Target, a bacterial uracil-DNA glycosylase-like domain-containing protein: MKPAAFVQELASYRFKDAFNPYADACPDFDTDEAPAIRCRNLEAVLDAAMVRGIHSFWIARDLGYRGGRRTGLALTDELHLAWHADLLGTAPLCRATKGPPVAERTASVVWRMLKSIEQPIFLWNVFPFHPHAAGQPMTNRCHTKSERLACKPLLEALIAALKPKHLVAIGRDAQSALADLDLDATAVRHPSYGGQNEFVGALEALYSVQGRSAPQTQLHLL

Starting nanobody, numbered sequentially along the chain: QVQLQESGGGLVQAGGSLKLSCTASGLTLSRYWAGWFRQIARKKREFVASISPPLGLTNYLDSVKGRFIISRDDAKNTLYLQMNSLKPEDTAVYYCAAAKRGRGGLEPDGYDYWGQGTQVTVSS

The two are predicted to dock like this:
Amino acid sequence: MKPAAFVQELASYRFKDAFNPYADACPDFDTDEAPAIRCRNLEAVLDAAMVRGIHSFWIARDLGYRGGRRTGLALTDELHLAWHADLLGTAPLCRATKGPPVAERTASVVWRMLKSIEQPIFLWNVFPFHPHAAGQPMTNRCHTKSERLACKPLLEALIAALKPKHLVAIGRDAQSALADLDLDATAVRHPSYGGQNEFVGALEALYSVQGRSAPQTQLHLL
Amino acid sequence: QVQLQESGGGLVQAGGSLKLSCTASGLTLSRYWAGWFRQIARKKREFVASISPPLGLTNYLDSVKGRFIISRDDAKNTLYLQMNSLKPEDTAVYYCAAAKRGRGGLEPDGYDYWGQGTQVTVSS
């Protein structure tokens, strides 16, 4: 798989009431170059992932309008573009939007956890676009079963190319969506709505057993 | 102008095989979502298989998965559907279709260009 071809294919998708950050531009927030910038961001991440190798995937449900819709990068708001570049050793990652950068509420918890793990992690979504309510583009909805089935080949292509040892589902909705696609993933609680301690604790146990301190039998009890 | 022309339909016994072809003119298929749909009289068109640009990622209707194989020959600008282990319920008019951007190739409303159709009849 060539990263540029993957990103070009991603840009070819169109869904009703969904924003494709690799092809579409928001007139309110985006620069004229925003789709091209988000394509280059993802291409840079994929280039680095292919060279470095990937231990595991962290997979959330959908792109959010405050995060991945703006950056083109899963689980990544504009304040953590540089952190994402450092995680995998990418070429510089750039903002695609005008005005002040926008934060996504739980991103500091997610990115501090990512920095503490000394394994290369690839970030993705079951549905790699931003689904929104009809007529309300600055909302988040859950993707449909039809939408995730349409995107299953994209996730399978990434798994085949990057060959992760583990799939980690971020949140119960992501776990359920992956199970519906017949993909086995270890679930961790999403850090929103009081989930921070469970999120951190589960990931510390998972990755510490893989390379740090905790014995395997402790993960069995989680 | 864009034309999609199907061929290869016909009568076959259950358990048999057919290979459908769809030759395109006026567009480069490797830059388009391409798919096969089928229609039984007075019913809506049903998705059968799709292939994406440029990676050529495929999707299939569950009931044909493992029996049908979609493919594309870029040099001949031709889409194929290899249909194996055919069943009487596969009897339909088969259409090829193409679109510049697709909803993962699964919905007929997402396709801009259509062929005229080719009849496939599977006898018991």

The site combines two helical stretches of the target, A5 to S12 and S146 to A157, with the loop Y13, R14 and F15. The binder's CDR2 lies across both stretches, W33 in CDR1 meets target S12 and Y13, and CDR3 reaches the loop and target L149 and A150. All structures and binding effects here are a model's informed guesses, and none has been measured.

Step 1 makes S52→Y, P53→T, L55→V and R103→L in the binder. S52 hydrogen-bonds to target E9, P53 grazes E9 and S12, L55 rests on A5, F6 and E9, and R103 on F15. The predicted verdict is a badly impaired binder. No reliable pose emerges, and the blame cannot be divided among the changes.

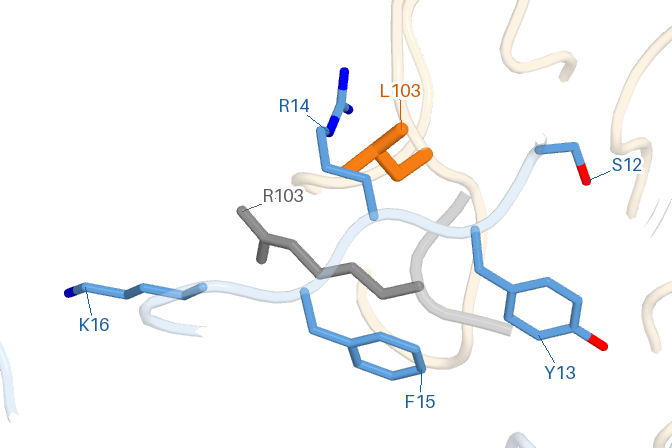
R103→L overlaid on the earlier pose near target Y13, R14 and F15, with the old side chain gray, the new one orange and the target blue. The close-ups each come from a single predicted structure, whose polar contacts are dashed; the discussion ignores those that don't recur across predictions.

Step 2 is G56→V, at a CDR2 glycine that just brushes target E9. It hurts predicted binding severely. The model cannot place the variant with confidence, perhaps because the loop has trouble accommodating a β-branched residue here.

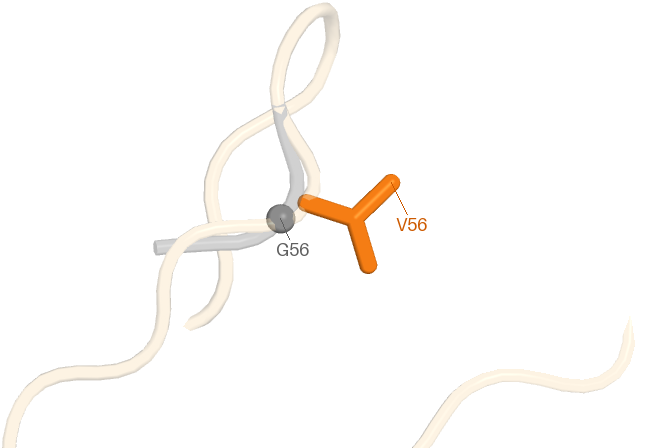
G56→V, with no target residue near enough to draw.

Step 3 is L55→I. The leucine packs against target A5, F6 and E9, and its backbone hydrogen-bonds to E9. With isoleucine in place, the modelled target is engaged worse than by the running best. The same contacts remain, so they do not explain the loss, though branching nearer the backbone may fit less snugly.

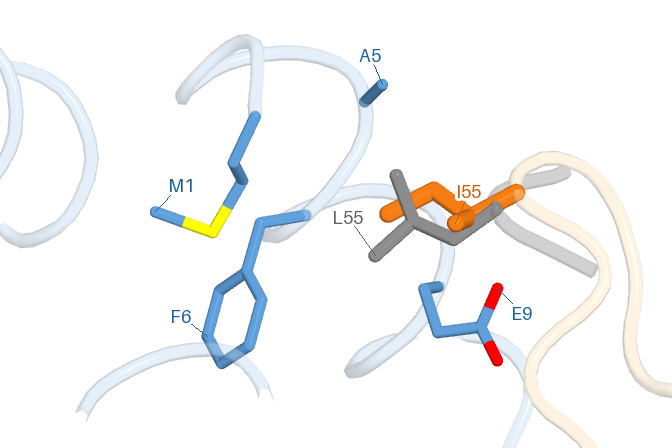
L55→I beside target A5, F6 and E9.

Step 4 is R103→Y, replacing a CDR3 arginine that lies against target F15. The model says this strengthens the interface, and the variant becomes the running best. The tyrosine packs on target Y13, while W33 and R101 give up some contact with S12 and R14. Removing a positive charge near target R14 may be what helps.

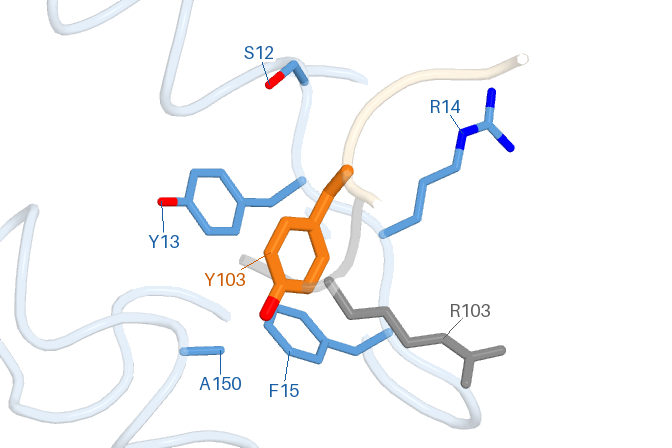
R103→Y near target Y13, R14 and F15, with the old binder overlaid on the new pose.

Step 5 combines P54→L, L55→P, L57→H and Y103→I. P54 contacts target A5, Q8 and E9, L55 contacts A5, F6 and E9, L57 spans E9, P153, L154 and A157, and Y103 meets Y13. Predicted affinity turns out far lower, with no dependable pose. Proline lacks a backbone NH to offer E9, but that is only one possible cause.

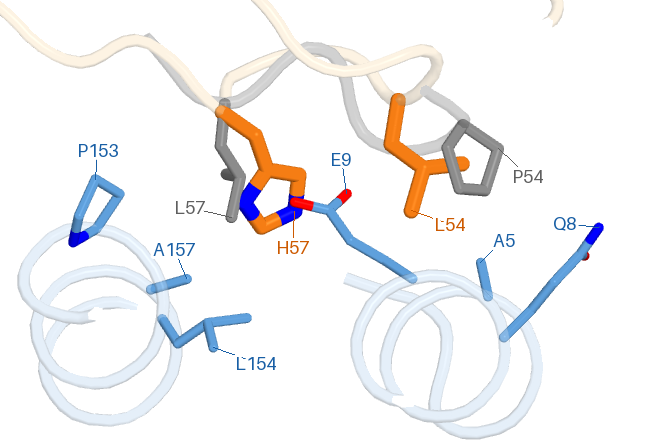
L57→H and P54→L overlaid on the earlier pose near target A5, E9, P153 and L154.

Step 6 is L55→R, at the leucine covering target A5, F6 and E9. The modelled interface is much less stable, and the binder finds no convincing position. Although E9 is acidic, a long charged side chain probably suits the nonpolar A5 and F6 poorly.

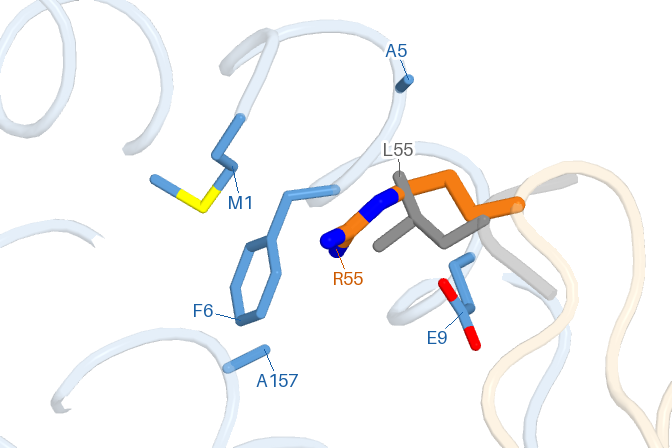
L55→R beside target A5, F6 and E9.

Step 7 is G56→A, at the glycine on the fringe of target E9. The prediction is a roughly equivalent binder, so glycine stays. Alanine also only skims E9. The loop seems to accept a methyl group here, though not the bulk of valine.

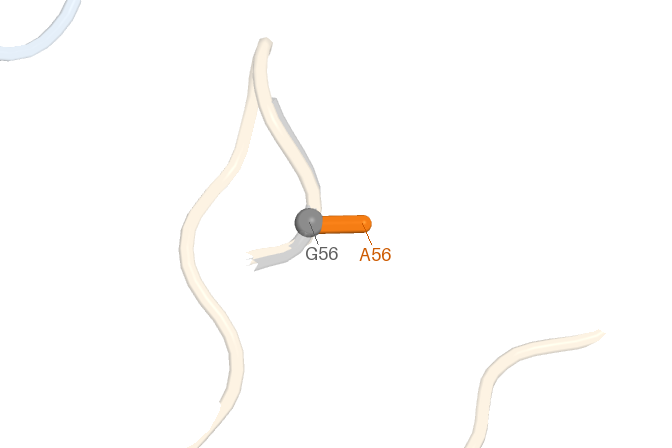
G56→A, with no target residue within drawing range.

Step 8 is L57→D, where the leucine reaches from target E9 to P153, L154 and A157. It greatly hurts predicted binding and leaves the pose uncertain. Aspartate would bring a negative charge close to E9 and strip the cover from a hydrophobic patch, and both effects are likely costly.

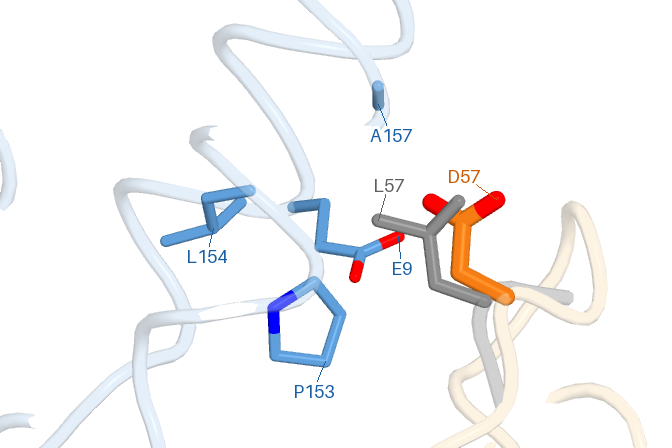
L57→D overlaid on the earlier pose near target E9, P153, L154 and A157.

Step 9 is L55→F, again at the leucine against target A5, F6 and E9. With phenylalanine in place, predicted engagement is far worse than for the running best. The ring keeps A5 and E9, but the F6 contact and the backbone hydrogen bond disappear. Binder K65 gains a salt bridge to target E156, while binder D62 nears the like-charged target D182. The ring may be too large, shifting the whole binder.

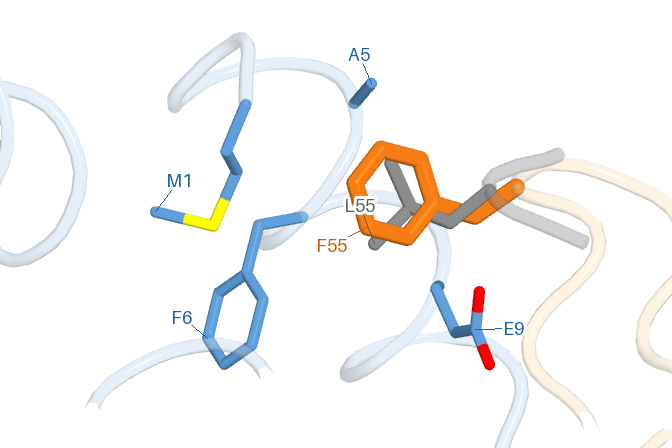
L55→F beside target A5, F6 and E9.

Step 10 is T58→H, at a CDR2 residue in faint contact with target P153. The model says the interface stays about as strong, and threonine is retained. Histidine is just as peripheral, which probably explains the tolerance.

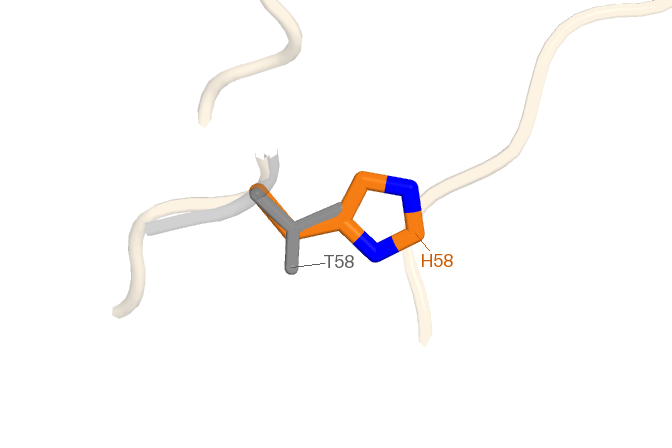
T58→H, with no target residue close enough to show.

Step 11 makes S52→T, L57→N, R101→S and Y103→D. S52 hydrogen-bonds to target E9, L57 covers the patch around P153 and L154, R101 now only grazes R14, and Y103 sits on Y13. Computed affinity comes out far lower, and no pose is trustworthy. A polar residue at 57 is a suspect, as in step 8, but is not isolated here.

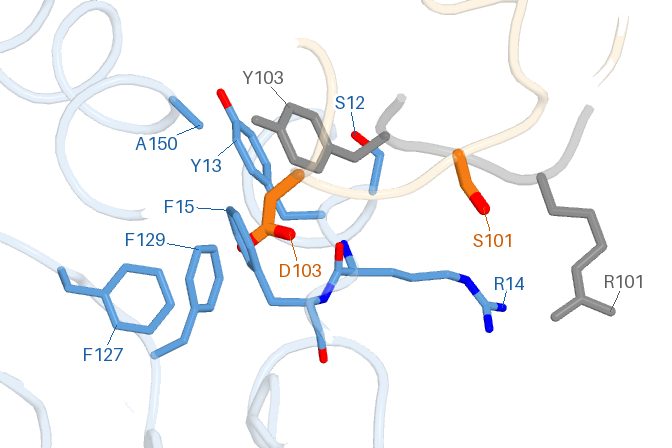
Y103→D and R101→S overlaid on the earlier pose near target Y13, R14 and F15.

Step 12 combines S52→H, L57→H, N59→I and R101→D. S52 bonds to target E9, L57 lies on the P153 patch, and R101 skims R14. N59 packs on P153 and hydrogen-bonds to the backbone of target L149. The predicted interface is far less stable, without a settled pose. Isoleucine cannot make asparagine's side-chain hydrogen bonds, although the other changes could matter as much.

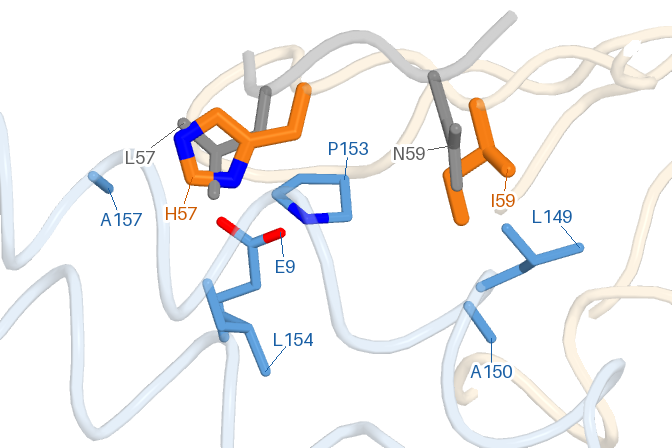
L57→H and N59→I near target E9, L149, P153 and L154.

Step 13 is Y103→Q, replacing the ring that rests on target Y13. The modelled verdict is a near-equivalent binder, and tyrosine stays. Glutamine packs on target R14 and F15 and forms a backbone-to-backbone hydrogen bond with R14, while W33 and R101 regain contacts with S12. A ring thus seems optional, consistent with the idea that shedding arginine's charge helped in step 4.

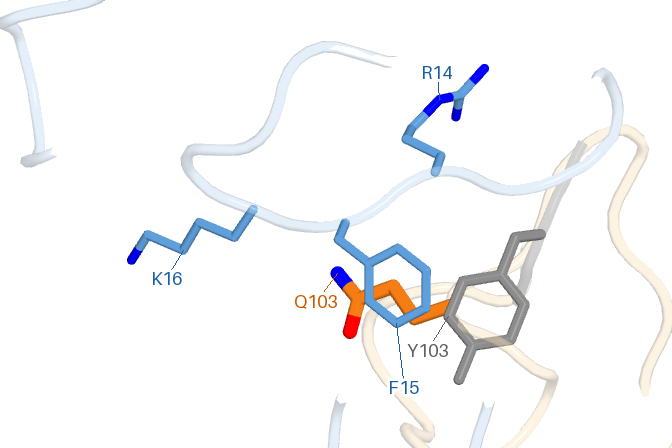
Y103→Q near target R14, F15 and K16, with the old binder overlaid on the new pose.

Step 14 makes L57→K, N59→I, Y103→L and E107→L. L57 and N59 flank target P153, with N59 also bonding to L149, Y103 meets Y13, and E107 hydrogen-bonds to S146. The set sharply hurts predicted binding, and the model offers no firm pose. Charge on the hydrophobic patch and lost hydrogen bonds could both contribute.

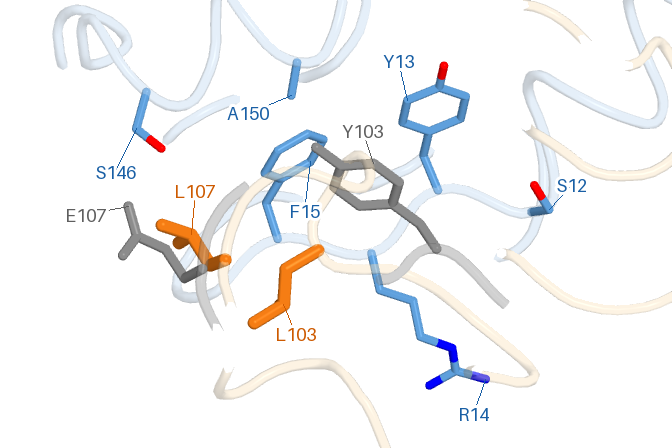
Y103→L and E107→L overlaid on the earlier pose near target Y13, F15, S146 and A150.

Step 15 is P53→R, at a CDR2 proline that hardly reaches target E9. With arginine in place, the model engages the target better, making this the running best. The arginine only brushes target Q8, E9 and S12, so contacts explain little. Attraction to acidic E9 or a freer backbone may help.

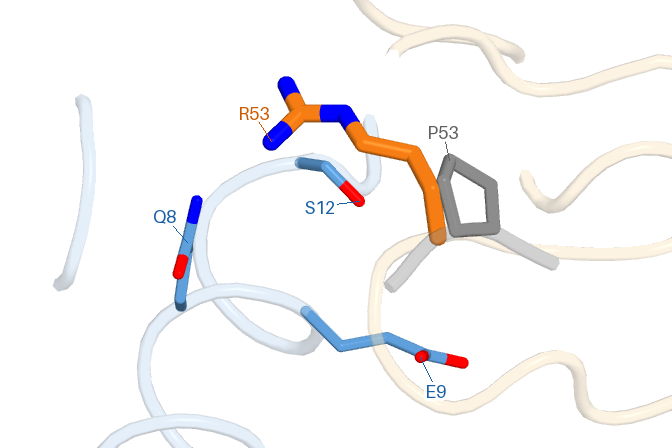
P53→R beside target Q8, E9 and S12.

Step 16 combines P54→I, A99→G, K100→R and E107→D. P54 packs on target A5, Q8 and E9. In CDR3, A99 and K100 have no lasting target contact, and E107 now just grazes S146. The model says the set strengthens the interface, and it is carried forward. I54 packs on Q8 and E9 and adds a backbone hydrogen bond to E9, which proline could not donate. The new CDR3 residues make no steady contact, and L57 loses target A157. The added bond is a plausible reason, but no change is tested alone.

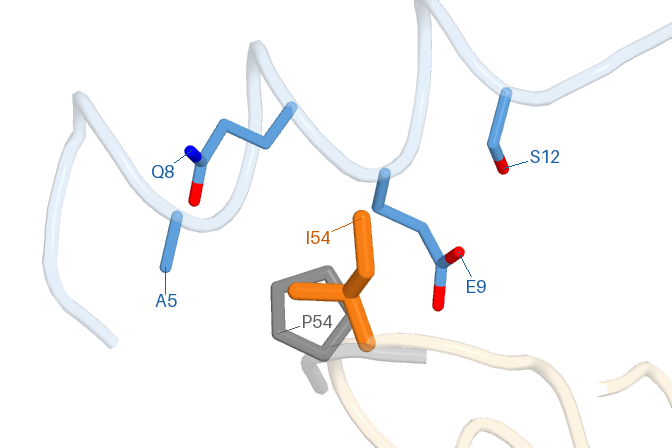
P54→I beside target A5, Q8, E9 and S12.

The overall best carries P53→R, P54→I, A99→G, K100→R, R103→Y and E107→D. It has a confidently modelled interface and is predicted to bind far better than the start: QVQLQESGGGLVQAGGSLKLSCTASGLTLSRYWAGWFRQIARKKREFVASISRILGLTNYLDSVKGRFIISRDDAKNTLYLQMNSLKPEDTAVYYCAAGRRGYGGLDPDGYDYWGQGTQVTVSS

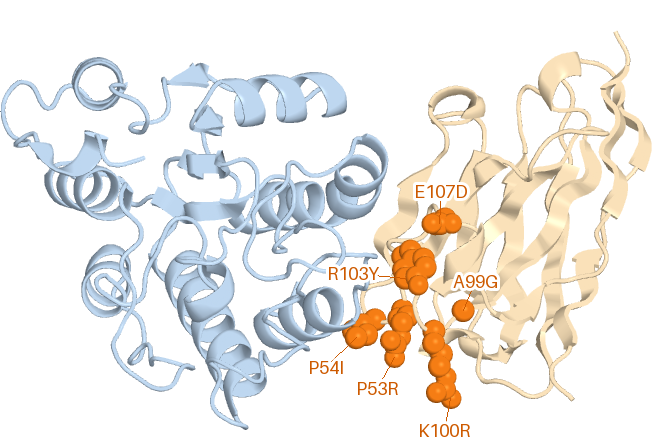
The whole final complex, with the target pale blue, the binder pale orange and side chains that differ from the start as orange spheres.

The predictions favor a CDR2 that surrounds target E9 with hydrogen bonds, from the small polar S52 and the backbones of I54 and L55. They favor leucine at binder 55, over target A5 and F6, and at 57, over P153 and L154. Arginine is preferred to proline at 53, and glycine or alanine suits 56. At 103, neutral tyrosine or glutamine serves beside the target's Y13 to F15 loop, with Y103 and R101 lying on R14 in the final model. Binder N59 bonds to target L149, W33 packs on Y13, and L106 covers L149 and A150, though none of these is tested alone.

The predictions argue against isoleucine, phenylalanine or arginine at 55, valine at 56 and aspartate at 57. Every combination that replaces L55 or L57 also fares far worse, so the modelled room for variation lies around those leucines, at 53, 58, 103 and possibly 54.